Reshaping a minibinder against a CHAD domain-containing protein

The binder covered a mostly helical surface on a CHAD domain-containing protein from an Actinomycetota bacterium, where alanines and larger hydrophobic side chains lay among charged ones. Every structure and outcome here was computed, with effects on binding inferred from models of the complex and never measured.

Target sequence: MSGLRLDTPSPAWHRARIKAKRARYAVEAVSPIFGPAAAAFGRALADVTEVLGSHQDTYIAQHLLLELSEKSDGPTAFMLGRLYAYEVDREMDYRDEFVKLWPKVRKAAKHSGLV

Starting binder, 90 residues: RKREFREALARFAAFSAEFVVLVKEVYNGGPTDPDDAPYKELLELLEEIVDAFLYDKEIEEMIDAALRRRRRRGGDDDDDEEEERRRRRQ

Backbone model:
Amino acid sequence: MSGLRLDTPSPAWHRARIKAKRARYAVEAVSPIFGPAAAAFGRALADVTEVLGSHQDTYIAQHLLLELSEKSDGPTAFMLGRLYAYEVDREMDYRDEFVKLWPKVRKAAKHSGLV
Amino acid sequence: RKREFREALARFAAFSAEFVVLVKEVYNGGPTDPDDAPYKELLELLEEIVDAFLYDKEIEEMIDAALRRRRRRGGDDDDDEEEERRRRRQ
């Protein structure tokens, strides 16, 4: 049985967030030197890091809902379970958002002249 | 603009002291010759950092998996492609 432990993050998504943040901050730091196309790439990376951050927030919310449900009566735990399912759906929505942003990020990278 | 630059550098300090030094050298050096060593070193390091994200095989696998999942959940995506083709005919 897979545990619904919130201390077990989605490892690939967590690693992706770390790499996106490093890339974003590096590009933002150099964008004043390299002009508006570099700034646009930085903004595309900012959009990615926001989506990945929101994705992580859904994971944290799932953890808290599970903890609360264990301390709750049956009707309350059922409601918390519905909210948990809603947060799982939000998690998947943010993954889809990341997929939609990906070609835009690669396009901005090519136009930036930095890579 | 300068405030945004300094804020970006402060956030980046947790990642690479070498990168920050190179950015400061290029930024403070005035007109930059493309053949200058600090300029070249900065571009090389920047490329490494960005490529670690853009060409990460794990991220590419995540995207491929998400695209396969969306196709199954969305059913026949041919309807969306058919609608797009119809719009182009107009």

Each candidate was built on the best design so far, called the working design, and compared with it. Swaps always refer to the binder. They came in groups, so explanations for any single swap are inferences.

The first candidate was L46W/R70I. Leu46, in the binder's third helix, had rested on the target's Ala26, Val27, Val30 and Leu114, and Arg70, in the fourth, on its Asp96. Predicted affinity was far lower, and no reliable complex emerged. Tryptophan may have been too bulky, while isoleucine removed a positive charge beside an aspartate.

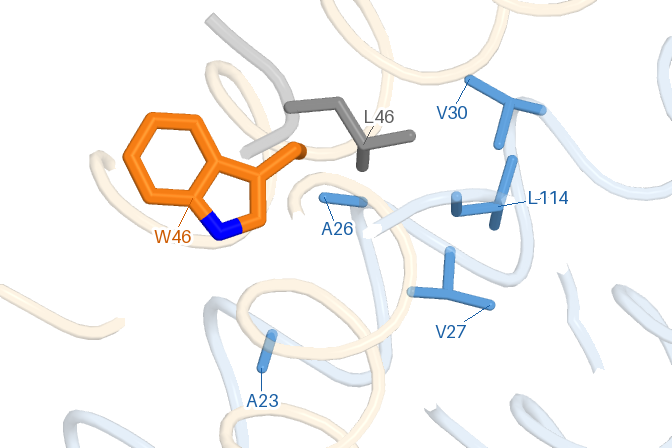
L46W overlaid on the earlier pose near target Ala26, Val27, Val30 and Leu114, with the old side chain gray, the new one orange and target residues blue. Only one of the repeated predictions is pictured each time, with dashes for its possible hydrogen bonds; a bond that most other predictions lack is treated as absent in the text.

L54H/Y55W/I63V altered the end of the third helix, where Leu54 made a backbone hydrogen bond to the target's Arg106 and Tyr55 leaned on that arginine. It also shortened Ile63, which touched the target's Phe98 and Trp102. The combination was predicted to be strongly deleterious. Its placement was uncertain, though valine plausibly covered those rings less well.

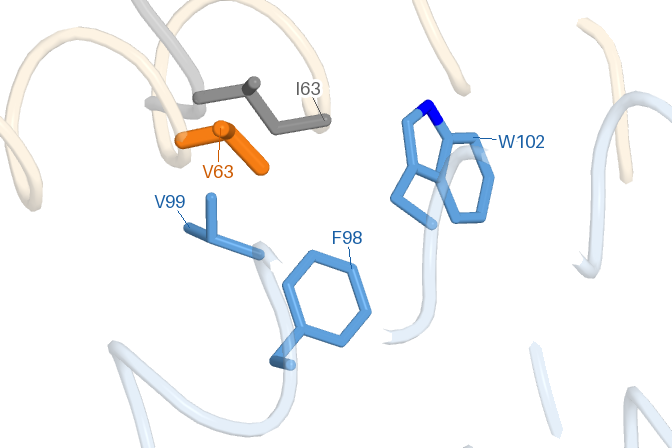
I63V beside target Phe98, Val99 and Trp102.

In L42I/F53M, both swaps fell in the third helix. Leu42 had touched the target's Val30, and Phe53 sat among its Lys19, Ala20, Ala23, Leu45 and Trp102. Predicted affinity decreased. Ile42 only grazed Val30, Met53 lost Lys19, and binder Leu46 also slipped off Val30, although Ile49 gained the target's Ala23. Both replacements were hydrophobic, suggesting that shape mattered too.

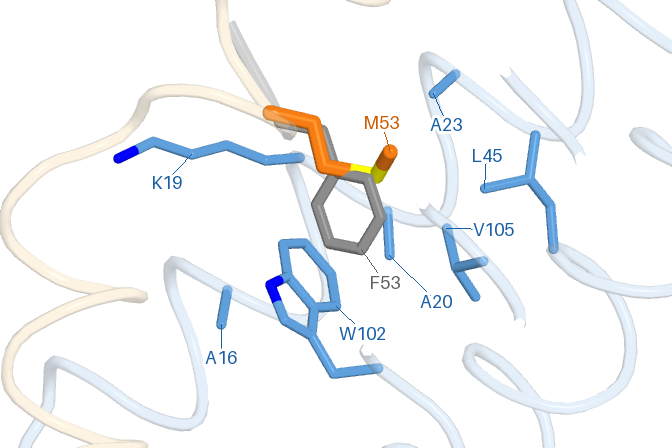
F53M among target Lys19, Ala20, Ala23, Leu45 and Trp102.

Next came A8Y/F19L/R70F. The binder's Ala8, in the first helix, had faced the target's Glu28 and Ala29, its Phe19, in the second, met Ala26 and Val30, and its Arg70 met Asp96. This candidate was predicted to bind much more weakly and had no dependable pose. Crowding by tyrosine, thinner packing by leucine or the lost charge could each have contributed.

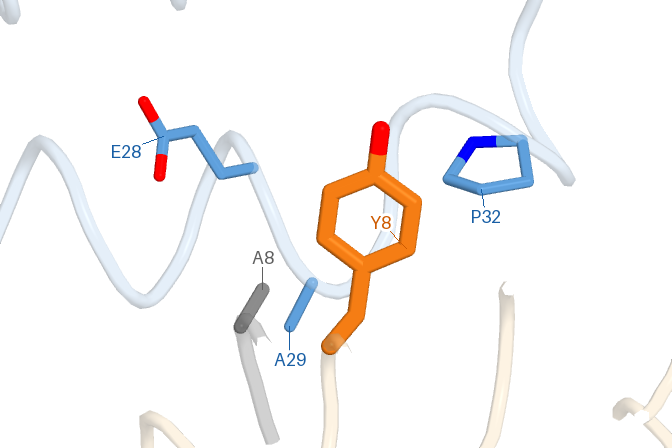
A8Y near target Glu28, Ala29 and Pro32.

Y27F/F53Y/I59Y changed Tyr27, which lay on the target's Ile33, along with Phe53 in its pocket and Ile59, which met the target's Ala16, Phe98 and Trp102. Predicted affinity fell sharply, leaving the binding mode unresolved. The new tyrosines may have forced hydroxyl groups into snug, largely nonpolar sites.

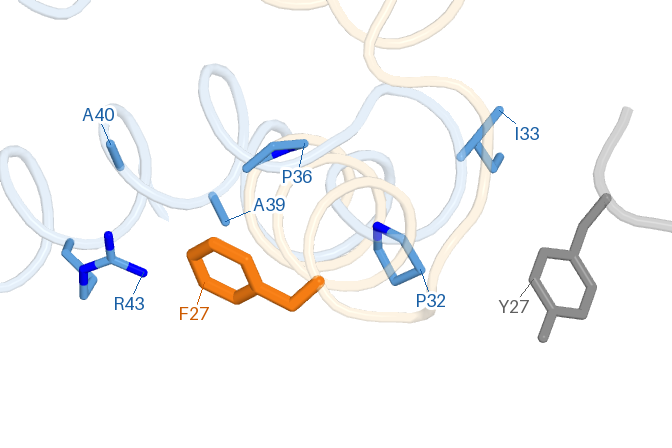
Y27F overlaid on the earlier pose near target Pro32 and Ile33.

A52I/I63F enlarged Ala52, which scarcely reached the target's Lys19, and Ile63, beside its Phe98 and Trp102. The pair was predicted to be neutral. Ile52 now lay against Lys19, and Phe63 added the target's Val99. Binder Leu42 and Phe53 gained target Phe34 and Val48, respectively, but Ile59 lost Phe98. The bulk seemed to be accommodated without net benefit, and the swaps were not kept.

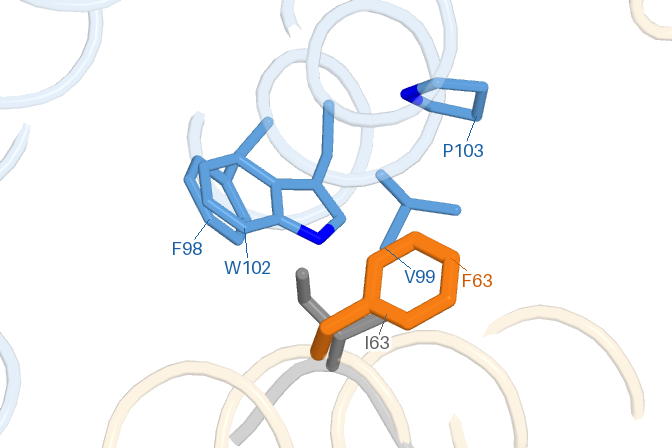
I63F beside target Phe98, Val99 and Trp102.

L42Q/Y55K/R69A replaced Leu42 on the target's Val30, Tyr55 on its Arg106, and Arg69, which only brushed its Met92, Arg95 and Asp96. Predicted affinity dropped steeply, with no trustworthy structure. Glutamine probably suited the nonpolar valine poorly, and lysine would have put like charge beside Arg106.

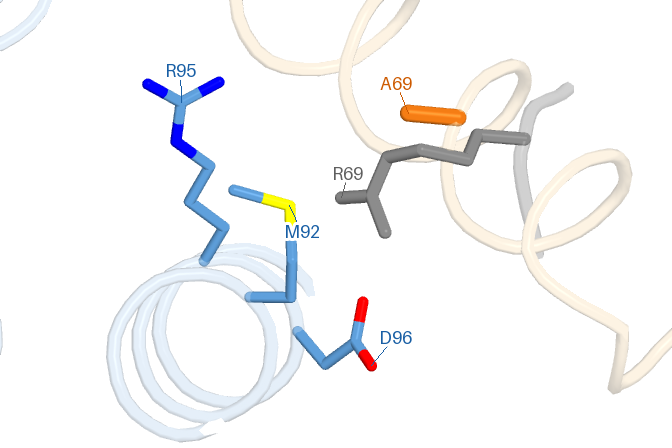
R69A near target Met92, Arg95 and Asp96.

L46A/D56S trimmed Leu46, on the hydrophobic patch around the target's Val27, and Asp56, a loop residue salt-bridged to the target's Lys19. Much weaker binding was predicted. No convincing pose remained, but alanine would be expected to leave a gap, and serine could not form the salt bridge.

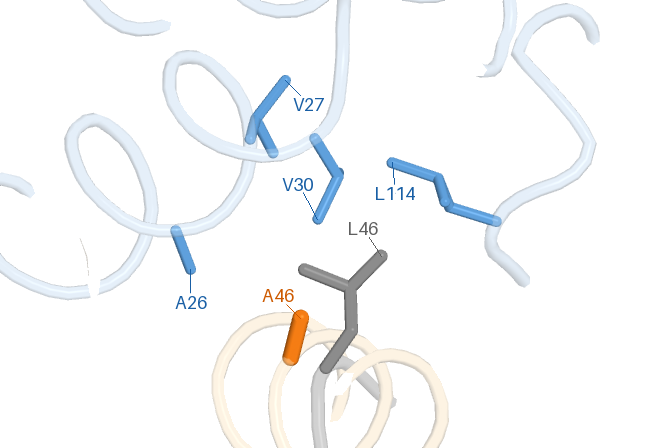
L46A facing target Ala26, Val27, Val30 and Leu114.

Y39F/I59F put phenylalanine in place of Tyr39, a third-helix residue on the target's Phe34, and of Ile59, by its Ala16, Phe98 and Trp102. These swaps were predicted to be highly deleterious. Both rings kept the same partners as their predecessors, so the contacts did not explain the loss.

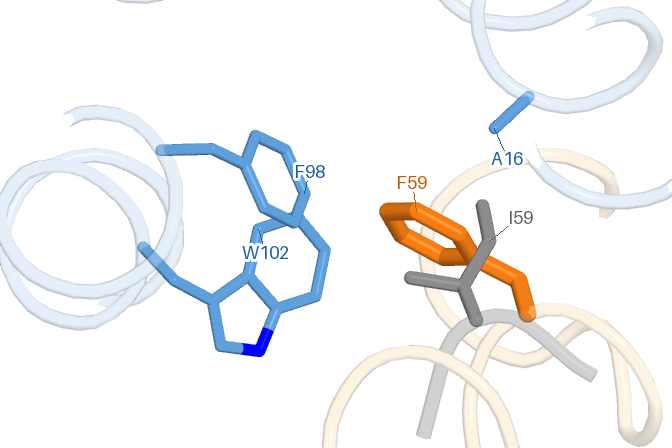
I59F against target Ala16, Phe98 and Trp102.

Y39L/F53A/I59L revisited those positions and also changed Phe53, which lay between the target's Ala23, Leu45 and Trp102. Predicted affinity was much lower, and the model settled on no clear arrangement. Removing the Phe53 ring likely emptied its pocket, though the leucines may also have fitted poorly.

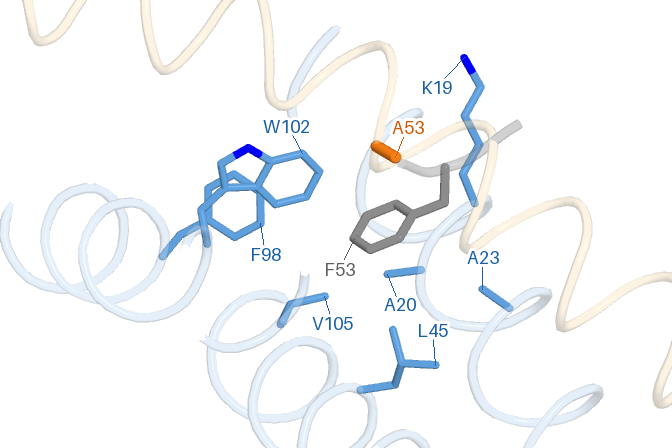
F53A overlaid on the earlier pose among target Lys19, Ala20, Ala23, Leu45 and Trp102.

With L42V/L54K/Y55E, the swaps fell on Leu42, by the target's Val30, and on Leu54 and Tyr55, by its Arg106. The binder was predicted to bind far more weakly, in no well-defined position. Valine may have been too short, and any attraction between Glu55 and Arg106 apparently failed to compensate for the other changes.

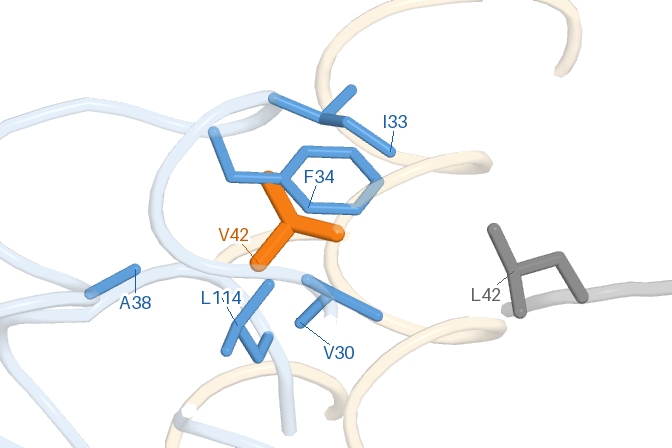
L42V overlaid on the earlier pose near target Val30, Ile33 and Phe34.

L54R/Y55Q changed only the two residues contacting the target's Arg106. Predicted affinity decreased greatly, and the complex could not be modelled reliably. A positive charge near Arg106, loss of the tyrosine ring, or both might have been responsible.

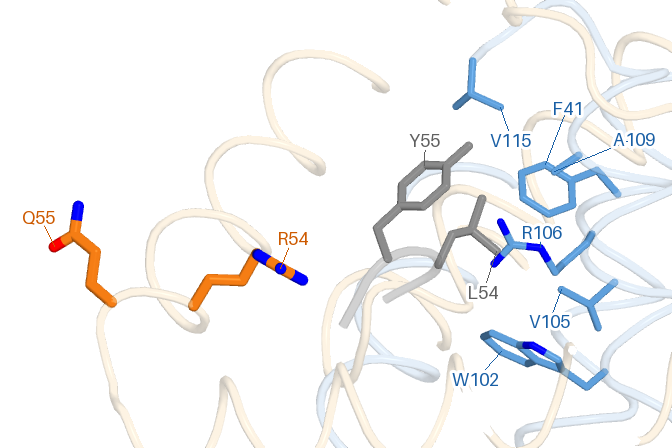
L54R and Y55Q overlaid on the earlier pose near target Phe41, Trp102 and Arg106.

Y39R/M62L replaced Tyr39, on the target's Phe34, and Met62, a fourth-helix residue on its Ala12, Trp13 and Ala16. Predicted affinity increased, and this became the working design. Arg39 still lay on Phe34, Leu62 kept Ala12 and Trp13 but lost Ala16, and binder Glu58 gained a salt bridge to target Lys19. That bridge may have helped, as might arginine's ability to stack on an aromatic ring, but neither swap was tested alone.

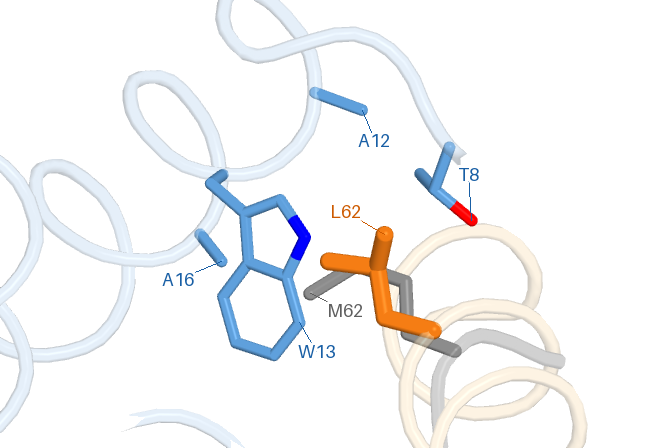
M62L near target Ala12, Trp13 and Ala16.

On that background, D56Q/R70A altered binder Asp56 and Arg70, then salt-bridged to the target's Lys19 and Asp96, respectively. The pair was predicted to be severely deleterious and gave no credible pose. Losing both charge pairs was a plausible cause.

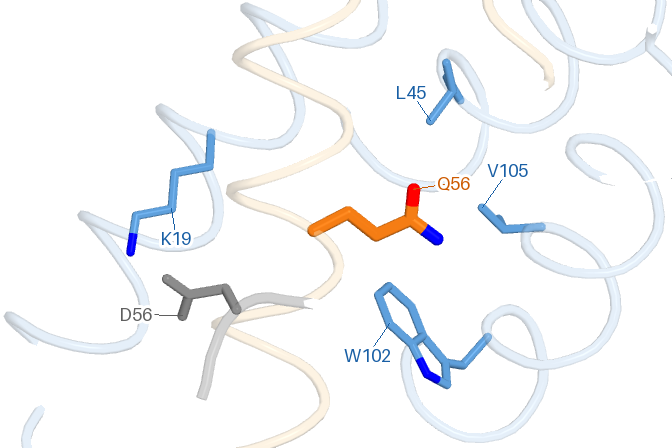
D56Q overlaid on the earlier pose near target Lys19, Leu45 and Trp102.

F12V/L54F/Q90V changed the binder's first-helix Phe12, then on the target's Tyr25, Ala26 and Ala29, together with Leu54, whose backbone bonded to the target's Arg106, and terminal Gln90, which had no persistent contact. This candidate was predicted to bind more tightly and became the working design. Phe54 kept the backbone bond and nestled against the target's Phe41, Trp102, Val105, Arg106 and Ala109, while Tyr55 gained a hydrogen bond to Arg106. Val12 retained only Tyr25, Val90 made no lasting contact, and the bridge from binder Glu58 to target Lys19 disappeared. Filling a largely hydrophobic site with Phe54 seemed the likeliest benefit, though it was not isolated.

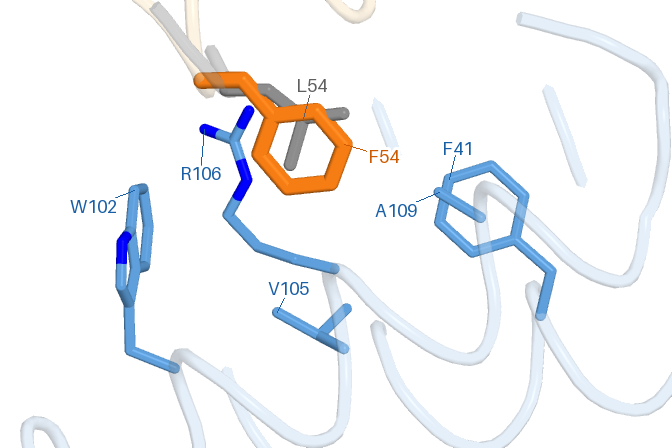
L54F among target Phe41, Trp102, Val105, Arg106 and Ala109.

V12F/F19L/L46Y restored the ring at binder position 12, where valine touched the target's Tyr25. It also changed Phe19, on the target's Ala26 and Val30, and Leu46, on its Ala26, Val27 and Leu114. Predicted affinity was far lower, with no firm pose. Phe12 had been tolerated earlier, so suspicion fell on the smaller Leu19 or bulkier Tyr46.

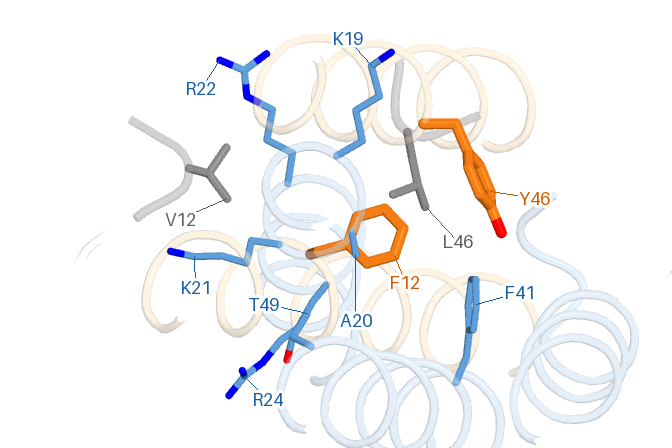
L46Y and V12F overlaid on the earlier pose, with target Lys19, Arg22, Arg24 and Phe41 among the residues drawn.

The best design overall carried F12V/Y39R/L54F/M62L/Q90V. It had a confidently modelled interface and a much higher predicted affinity than the starting binder.

Final binder: RKREFREALARVAAFSAEFVVLVKEVYNGGPTDPDDAPRKELLELLEEIVDAFFYDKEIEELIDAALRRRRRRGGDDDDDEEEERRRRRV

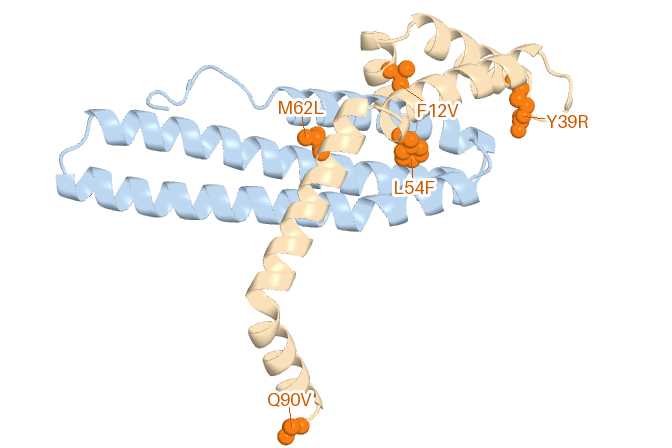
The whole final complex, with the target pale blue, the binder pale orange and side chains that differ from the start as orange spheres.

For this target, the predictions favored a closely fitted hydrophobic center, with binder Leu42 on target Val30, Leu46 by Val27 and Leu114, Phe53 by Ala23 and Leu45, and Ile59 by Phe98 and Trp102. They favored aromatic rings at binder positions 19, 54 and 55, and complementary charges from Asp56 to target Lys19 and Arg70 to target Asp96. Arg39 and Leu62 were favored as a pair, while positions 52 and 63 tolerated extra bulk.

They disfavored candidates that resized Leu46, replaced Phe53 or Ile59, put polar or charged side chains at binder positions 42 or 54, or removed those complementary charges. Since every candidate combined swaps, these preferences were firmer for the combinations than for any single position.